The target is a bacterial cupin domain-containing protein, and the sequence used here may represent just one domain of it.

Target sequence: MKGGWFIGDFAPAAMRCAGAEVAVKHVRAGTHEPLHEHRLATEATVVVAGRIRIGGEEWRTGDIIVVLPHTKTDFTAITDAVLVVVKTPSVIGDKYAVALAPDQVGLG

The binder is an antibody Fv, made of a heavy and a light variable domain.

Starting design: VH: DVQLVESGGGLVQPGGSRKLSCAASGFTFSDYNMHWVRQAPEKGLEWVAYISSETLLIYYADTVKGRFTISRDNPKNTLFLQMTSLRSEDTAMYYCAREGANGKYYYHFIDVWGAGTTVTVSS VL: DIQLTQSPASLAVSLGQRVTISCRASESLEDFGGGGMQWYQQKPGQPPKLLIYAASNRFSGVPARFSGSGSGTDFSLNIHPVEEDDIAMYFCQQRGEESDTFGGGTKLEIK

Here is the predicted structure of the unmutated complex.
């Protein structure tokens, strides 16, 4: 399963599904995804273990973060973390990079 | 002072076992991810193993997978490397290493190294 | 696993000259917030010391004559002007998703 994605509209998958894609992700501290948005999918992230930052806020074990389509967001693992990520629907290529103004970046 | 002190090295026969220890002091050990890195005589550095601060993630170099086990005892400020099925290629200075971070940017790097302990695998 | 190829393996230069040490990764290094290339100096009989992290950031206390650059697959450590105290081995290192890798090392000597 590529990138921890085990459910979705792709192959290989443990379960093929057009309505959602699901991953279990193991991320080392400092892992970062730059500012991006989805245009069709809603993304839910469950913090199974560790601490992360999304949307300028810290989230920890047991927290669930939901990001709606067209919402600009980034991701940083503060500690080593384990996450479950759900996107609905399962859409190939729905992640778009966002150009940054200098004062909008937590990274300098 | 931040300090890492390795121990447990020495001479061991091929196929043998050895457990290395690293005593940490001068910092909150349980907040830090840790590494073992080795250096064969007159050779370069080889990363061996990684363990997260609360033992969430553990990774090994392919050359040691299945033979070495990294572990930590956070209350005792101690990092371990259990080595088994030792080969002559495992002969090296073994360094305990602390992973530091730049908090603002979450950049990670090895910022503290011990002086090392030598393991020699020879008949 | 990512392989790191350092060059040259060794070199000797005169005091005051510029040295450039190259490190090439077998795959592009994506920025993982803590990714990029680290550089370490190891003087004879000593453990390594951190010089540069995340390709271009000098660690605390490192002299300005050390600088780093690069992205993607190609990274460099630059030393200018070279001083006697710089006689050492130099190693690049990357921090991957499930492993770390060191380059083979570069020995710097003064003519």
């Amino acid at each position: 399963m590529k990138g921890g994605w085990f459910i979705g509209d792709f192959a290989p998958a443990a379960m093929r599904c057009a309505g959602a894609e699901v991953a279990v992700k193991h991320v080392r501290a400092g892992t970062h995804e730059p500012l991006h948005e989805h245009r069709l999918a809603t993304e839910a992230t469950v913090v199974v273990a560790g601490r992360i930052r999304i949307g300028g806020e810290e989230w920890r074990t047991g927290d669930i973060i939901v990001v709606l389509p067209h919402t600009k967001t980034d991701f940083t693992a503060i500690t080593d973390a384990v996450l479950v990520v759900v996107k609905t629907p399962s859409v190939i290529g729905d992640k778009y990079a966002v150009a940054l103004a200098p004062d909008q970046v937590g990274l300098g | 002072d931040v300090q890492l002190v390795e121990s447990g090295g020495g001479l061991v026969q091929p196929g043998g076992s050895r457990k290395l220890s690293c005593a940490a002091s001068g910092f909150t050990f349980s907040d830090y991810n840790m590494h073992w890195v080795r250096q064969a005589p007159e050779k370069g550095l080889e990363w061996v193993a990684y363990i997260s601060s609360e033992t969430l993630l553990i990774y090994y170099a392919d050359t040691v997978k299945g033979r070495f086990t990294i572990s930590r005892d956070n209350p005792k400020n101690t990092l371990f490397l259990q080595m088994t099925s030792l080969r002559s290629e495992d002969t090296a200075m073994y360094y305990c290493a602390r992973e530091g971070a730049n908090g603002k940017y979450y950049y990670h790097f090895i910022d503290v190294w011990g002086a090392g302990t030598t393991v020699t695998v020879s008949s | 696993d990512i392989q790191l190829t350092q060059s040259p393996a060794s070199l000797a230069v005169s005091l005051g000259q510029r040295v450039t040490i190259s490190c090439r990764a077998s795959e592009s290094l994506e920025d993982f917030g803590g990714g990029g290339m680290q550089w370490y100096q190891q003087k004879p009989g000593q453990p390594p010391k951190l010089l540069i992290y995340a390709a271009s950031n000098r660690f605390s206390g490192v002299p300005a004559r050390f600088s780093g650059s690069g992205s993607g697959t190609d990274f460099s450590l630059n030393i200018h002007p070279v001083e006697e105290d710089d006689i050492a081995m130099y190693f690049c290192q990357q921090r991957g998703e499930e492993s770390d890798t060191f380059g083979g090392g570069t020995k710097l000597e003064i003519k």

The site spans strands and loops of the target, chiefly His26 to His32 and much of Thr76 to Val82, along with Ala49, Arg53 and the C-terminal tail. Residues are numbered sequentially along each chain, not by an antibody numbering scheme.

All structures and rankings here come from computed predictions, not from measurements of binding. Each trial mutates the best design so far, called the parent, and is compared with it.

## Trial 1: Heavy 57 and light 100

Heavy Leu57 rests against target His26, Arg28 and Asp80, while light Asp100 forms a salt bridge with that same arginine. How does heavy Leu57Arg + light Asp100Asn fare?

Prediction: It ranks far lower, and the starting design remains the parent. The variant has no reliable placement on the target, so its contacts are unknown. Adding a positive charge near target Arg28 while removing a negative one is plausibly unfavorable, though the two effects cannot be separated.

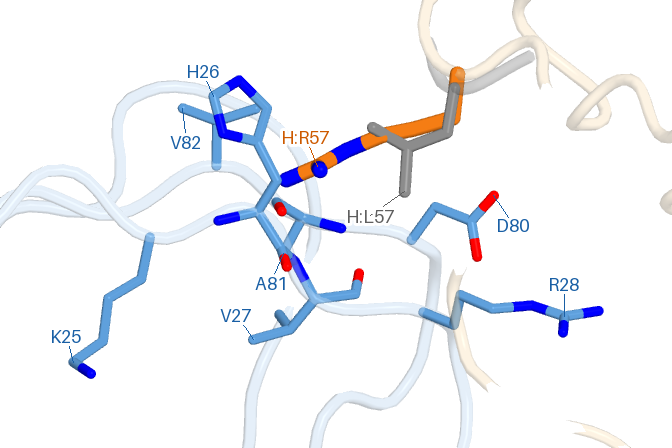
Heavy Leu57Arg is overlaid on the parent's pose near target His26, Arg28 and Asp80, with the old side chain gray, the new one orange and target residues blue. Here and below, any dashes link polar atoms that lie close in one sampled model; only those that persist from model to model count as bonds in the text.

## Trial 2: Heavy 108

Heavy His108, in the CDR-H3 loop, touches target Ala29. What does heavy His108Tyr do?

Prediction: The variant ranks higher and becomes the parent. The tyrosine lies against target Ala29 and Gly30 and hydrogen-bonds to the backbone of target Ile78. Its longer reach and terminal hydroxyl probably let it link the two main stretches of the site. The binder also shifts, gaining a hydrogen bond from heavy Ser52 to target Asp80 and losing a backbone one between light Gly34 and target Gly30.

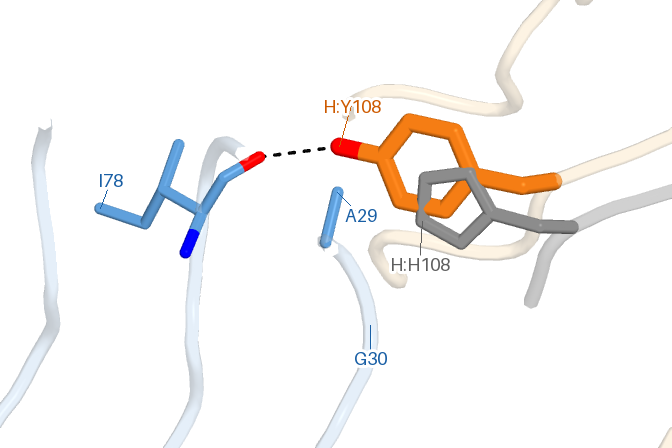
Heavy His108Tyr is shown with target Ala29, Gly30 and Ile78.

## Trial 3: Heavy 50 and 57

In CDR-H2, heavy Tyr50 contacts target Arg28 and Asp80, hydrogen-bonding to the latter. Heavy Leu57 touches both, as well as target His26. Where does heavy Tyr50Gln + heavy Leu57His rank?

Prediction: The pair ranks lower and is dropped. Heavy Gln50 hydrogen-bonds to target Arg28, and heavy His57 to the backbones of target Val27 and Ala81. The pose moves and other hydrogen bonds appear, but heavy Ser52 loses its bond to target Asp80, and heavy Leu56 loses contact with target Ala49 and Asp80. The new polar contacts may not repay the lost packing, including that of the tyrosine ring.

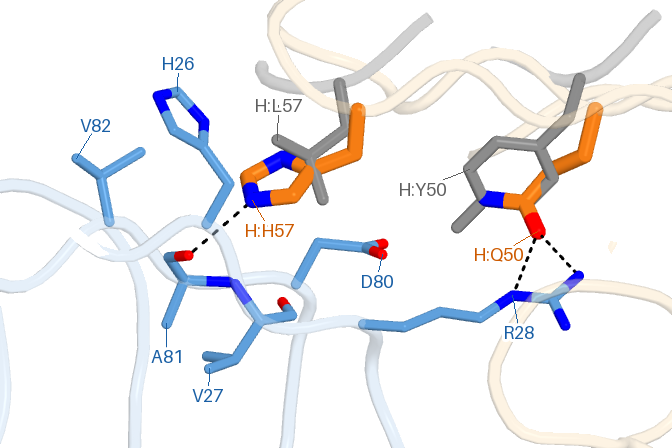
Heavy Tyr50Gln + heavy Leu57His is shown with target His26, Val27, Arg28, Asp80 and Ala81.

## Trial 4: Heavy 57 and light 31

Heavy Leu57 still sits against target His26, Arg28 and Asp80, and light Asp31, in CDR-L1, only grazes target His32. What follows from heavy Leu57His + light Asp31Ser?

Prediction: This combination ranks higher, and both mutations are carried forward. Heavy His57 touches and hydrogen-bonds to target His26 and Asp80, while light Ser31 makes a backbone-to-backbone hydrogen bond with target His32. In the shifted pose, heavy Ser52 gives up its bond to target Asp80.

Histidine seems suited to these polar neighbors, since it offers bonding groups that leucine lacks. Its presence here also suggests that heavy Tyr50Gln is the liability in trial 3, although none of these mutations is tested alone.

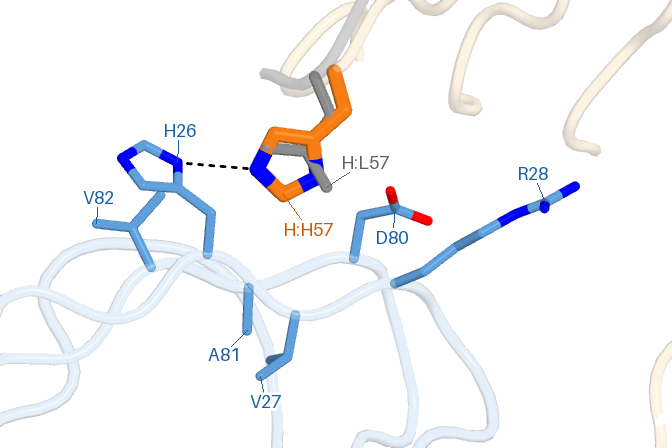
Heavy Leu57His appears beside target His26, Arg28 and Asp80.

## Trial 5: Heavy 52

Heavy Ser52, in CDR-H2, is tucked against target Asp80. How does heavy Ser52Tyr compare with the parent?

Prediction: It ranks far lower and is not kept. No dependable pose emerges. A likely explanation is that the space beside target Asp80 accommodates serine but not a bulky aromatic ring.

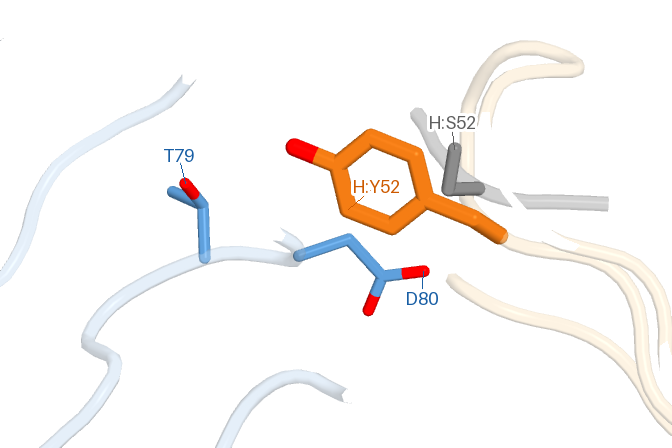
Heavy Ser52Tyr is shown with target Thr79 and Asp80.

## Trial 6: Heavy 108

Heavy Tyr108 contacts target Ala29 and Gly30 and bonds to the backbone of target Ile78. What happens when heavy Tyr108His restores the starting residue?

Prediction: The reversion ranks lower, so tyrosine stays. Histidine reaches only target Ala29, and nearby heavy Tyr106 loses its contact with target Arg53. Together with trial 2, this favors tyrosine in two different backgrounds, probably for its added packing and its bond to the target backbone.

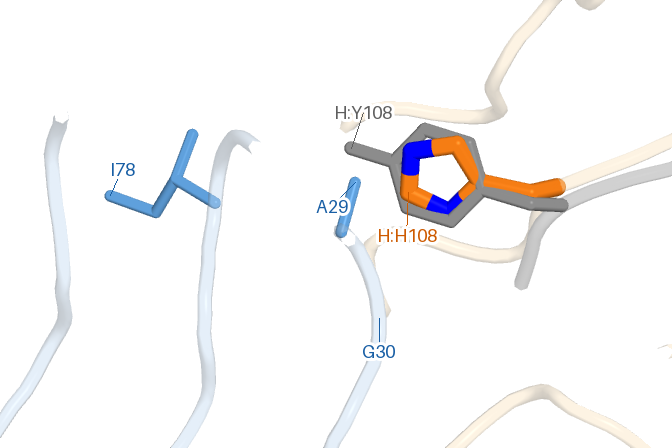
Heavy Tyr108His appears with target Ala29, Gly30 and Ile78.

## Trial 7: Heavy 57 and light 32

Heavy His57 hydrogen-bonds to target His26 and Asp80, and light Phe32 lies across target Arg28, Gly30 and Thr31. How does heavy His57Arg + light Phe32Ser fare?

Prediction: The variant ranks far lower, leaving the parent in place. In an altered pose, heavy Arg57 bonds to the backbone of target His26 and runs along target His26, Val27, Arg28 and Asp80, with no hydrogen bond to the aspartate. Light Ser32 makes no lasting contact. The cost may come from lost aromatic packing, from a positive charge beside target Arg28, or from both.

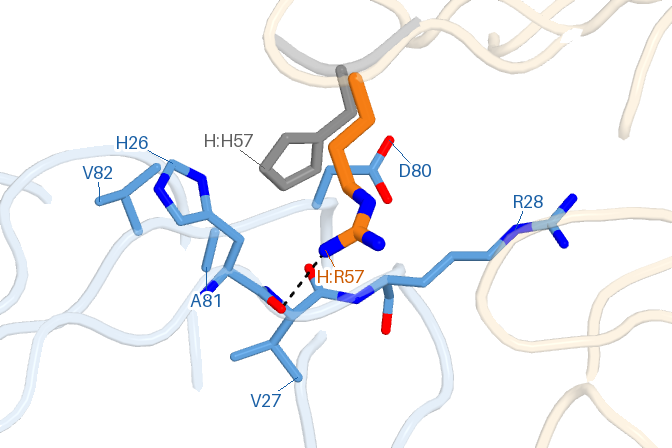
Heavy His57Arg is shown with target His26, Val27, Arg28 and Asp80.

## Trial 8: Heavy 99

Heavy Glu99, in CDR-H3, forms a salt bridge with target Arg28. What is the effect of heavy Glu99Asp?

Prediction: Although the charge is unchanged, the design ranks far lower and is discarded. It cannot be placed on the target with confidence. Aspartate is one methylene shorter than glutamate, so its carboxylate may fall short of the arginine.

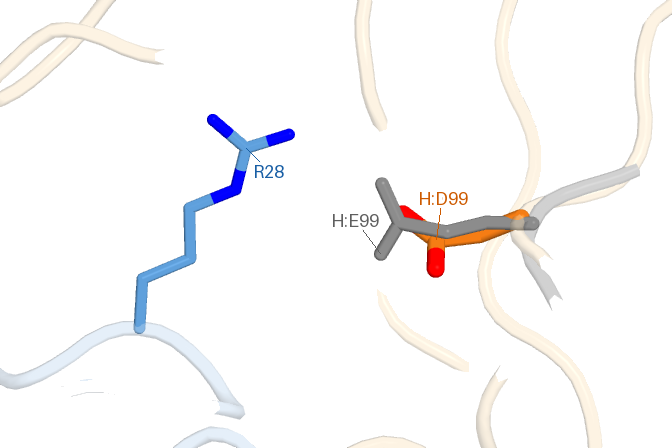
Heavy Glu99Asp is overlaid on the parent's pose beside target Arg28.

## Trial 9: Heavy 107 and light 34

Heavy Tyr107, in CDR-H3, just brushes target Leu107 and Gly108, and light Gly34, in CDR-L1, now has no consistent target contact. Where does heavy Tyr107Leu + light Gly34Asp rank?

Prediction: It ranks higher, and both mutations pass into the new parent. Neither new residue touches the target steadily, so the contacts do not explain the gain.

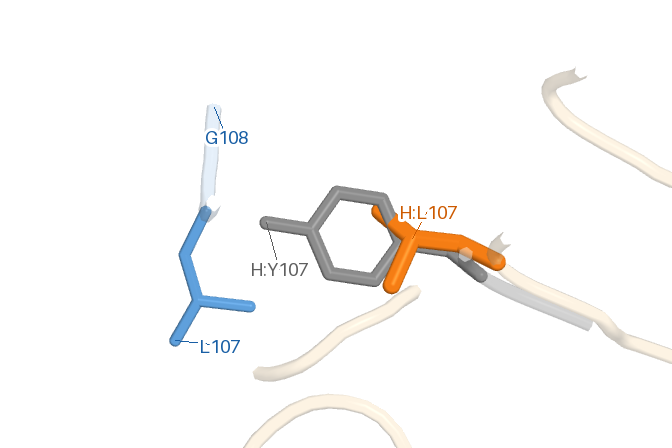
Heavy Tyr107Leu is shown with target Leu107 and Gly108.

## Trial 10: Heavy 52 and light 96

Heavy Ser52 touches target Asp80, and the backbone of light Gly96, in CDR-L3, hydrogen-bonds to target Arg28. What comes of heavy Ser52Arg + light Gly96Asp?

Prediction: The pair ranks far lower and is set aside, with no trustworthy pose to inspect. Each new charge looks complementary to its target neighbor, but the larger side chains may not fit. Arginine could crowd heavy position 52, as suspected for tyrosine, and replacing glycine could distort the light-chain loop.

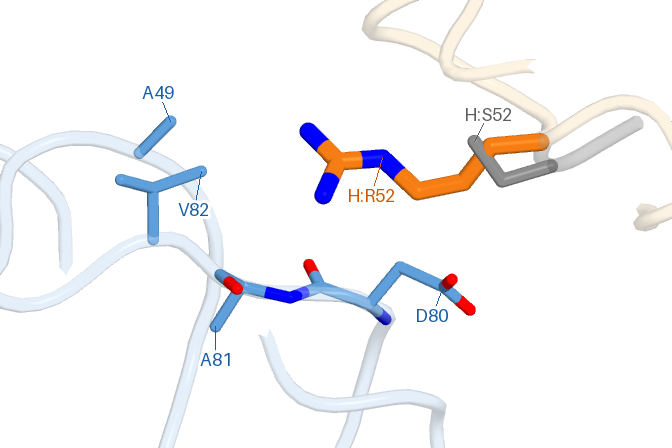
Heavy Ser52Arg is overlaid on the parent's pose near target Ala49, Asp80, Ala81 and Val82.

## Trial 11: Heavy 107 and light 100

Heavy Leu107 has no stable target contact, whereas light Asp100, in CDR-L3, pairs with the charge of target Arg28. How does heavy Leu107Ile + light Asp100Gly compare?

Prediction: This design ranks far lower, and the parent stands. Its pose is too uncertain to read. Loss of the salt bridge is the likelier cause, consistent with trial 1, but both trials that remove light Asp100 also carry a second mutation.

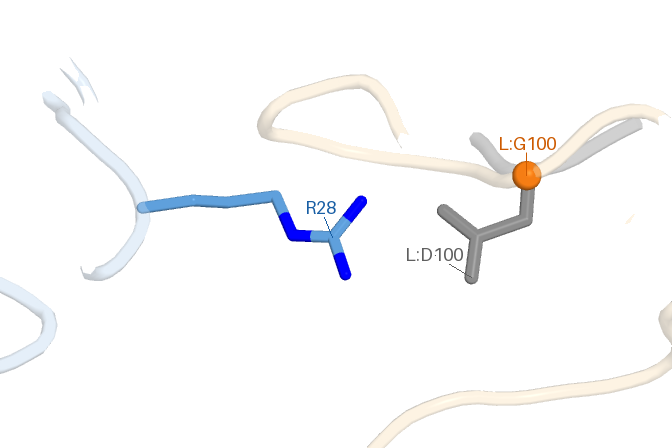
Light Asp100Gly is overlaid on the parent's pose beside target Arg28.

## Trial 12: Heavy 52 and 108

Heavy Ser52 sits against target Asp80, and heavy Tyr108 spans target Ala29, Gly30 and Ile78. What does heavy Ser52Asp + heavy Tyr108Gly do?

Prediction: Neither mutation is kept, as the result ranks far lower. No convincing pose is found. Aspartate would put a negative charge next to target Asp80, and glycine would remove the ring and hydroxyl favored at heavy position 108. Either could account for the drop.

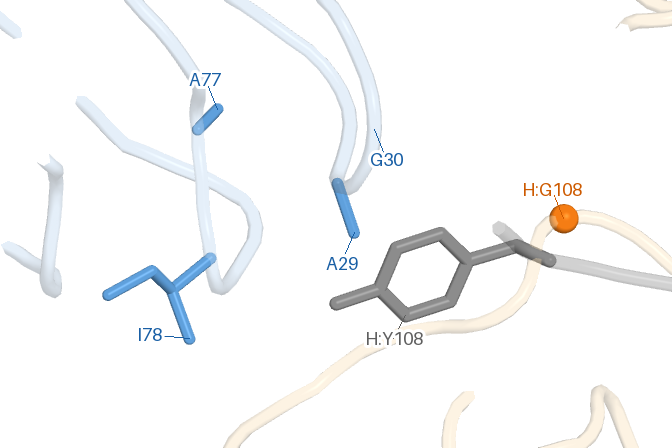
Heavy Tyr108Gly is overlaid on the parent's pose near target Ala29, Gly30, Ala77 and Ile78.

## Trial 13: Heavy 56 and light 34

Heavy Leu56, in CDR-H2, nestles against target Ala49, Asp80, Ala81 and Val82, while light Asp34 makes no regular contact. How does heavy Leu56Gln + light Asp34Glu fare?

Prediction: It ranks far lower and is dropped. Heavy Gln56 only skims target His26, Ala49 and Val82, and light Glu34 grazes target Leu107. Heavy His57 trades its hydrogen bonds to target His26 and Asp80 for one to the backbone of target Ala81, and heavy Tyr106 loses contact with target Arg53. Polar glutamine probably suits this largely nonpolar patch poorly, though the light-chain mutation may contribute.

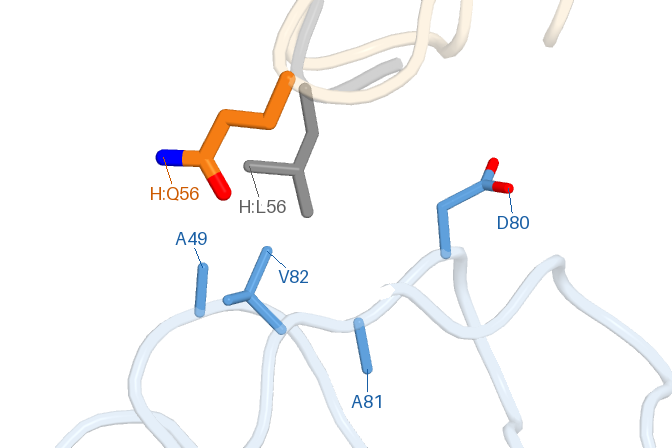
Heavy Leu56Gln is shown with target Ala49, Asp80, Ala81 and Val82.

## Trial 14: Heavy 57 and light 31

Heavy His57 bonds to target His26 and Asp80 and also touches target Ala81. Light Ser31 shares a backbone hydrogen bond with target His32. What follows from heavy His57Phe + light Ser31Gly?

Prediction: The parent is retained because the variant ranks far lower. Heavy Phe57 contacts target His26, Val27, Arg28, Asp80 and Val82 without hydrogen bonding, and light Gly31 has no steady contact. Packing is also lost between heavy Tyr59 and target Arg28, and between light Phe32 and target Gly30. A nonpolar ring may be a poor substitute for histidine, and glycine may loosen CDR-L1.

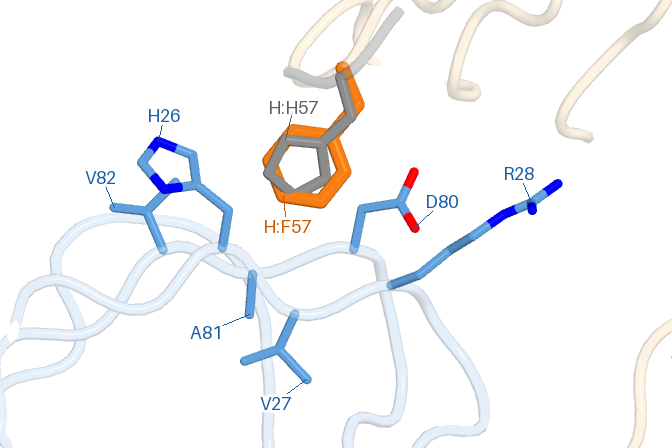
Heavy His57Phe appears with target His26, Val27, Arg28, Asp80 and Val82.

## Trial 15: Heavy 103

Heavy Gly103, in CDR-H3, has no persistent contact with the target. What is the effect of heavy Gly103Ala?

Prediction: The variant ranks about level with the parent, which is kept. Alanine makes no steady contact either, so the added methyl group appears to be tolerated without contributing.

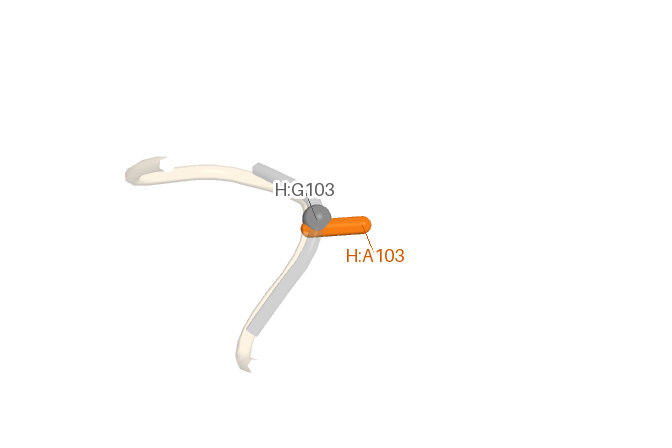
Heavy Gly103Ala is shown with no target residue close enough to draw.

## The resulting design

The best design overall comes from trial 9 and carries heavy Leu57His + heavy Tyr107Leu + heavy His108Tyr + light Asp31Ser + light Gly34Asp. It ranks far higher than the start, and its interface is predicted with moderate confidence.

Final design: VH: DVQLVESGGGLVQPGGSRKLSCAASGFTFSDYNMHWVRQAPEKGLEWVAYISSETLHIYYADTVKGRFTISRDNPKNTLFLQMTSLRSEDTAMYYCAREGANGKYYLYFIDVWGAGTTVTVSS VL: DIQLTQSPASLAVSLGQRVTISCRASESLESFGDGGMQWYQQKPGQPPKLLIYAASNRFSGVPARFSGSGSGTDFSLNIHPVEEDDIAMYFCQQRGEESDTFGGGTKLEIK

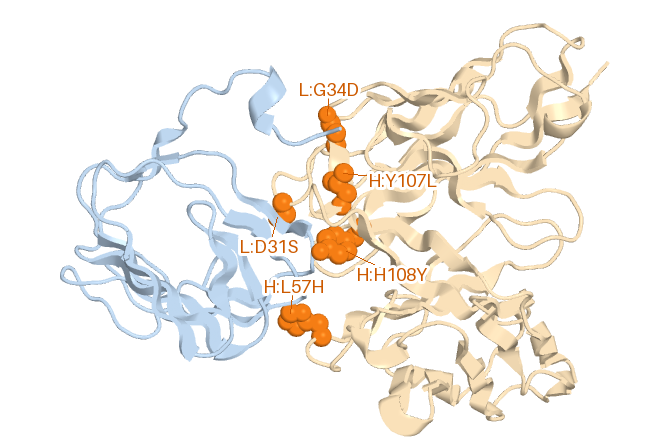
The whole final complex shows the target in pale blue and the binder in pale orange, with side chains that differ from the start as orange spheres.

## What this target wants

The predictions favor a binder built around target Arg28 and Asp80. The arginine is met by two acidic side chains, heavy Glu99 and light Asp100, with glutamate's length apparently needed at heavy 99. Heavy Tyr50 and Tyr59 pack against it, and the backbone of light Gly96 adds a hydrogen bond.

Around target Asp80, the favored set is tyrosine at heavy 50, a small neutral serine at heavy 52 and a hydrogen-bonding histidine at heavy 57, with hydrophobic heavy Leu56 covering target Ala49 and Val82. Tyrosine at heavy 108, linking target Ala29 and Gly30 to Ile78, is the only gain traced to a single mutation. Heavy Tyr106 and light Phe32 supply further aromatic packing, and the backbone of light Ser31 pairs with target His32.

The predictions argue most directly against bulk at heavy 52 and a shorter acid at heavy 99. Paired mutations, which give less certain evidence, also suggest avoiding charge at heavy 52, arginine or phenylalanine at heavy 57, glutamine at heavy 50 or 56, and loss of the acid at light 100.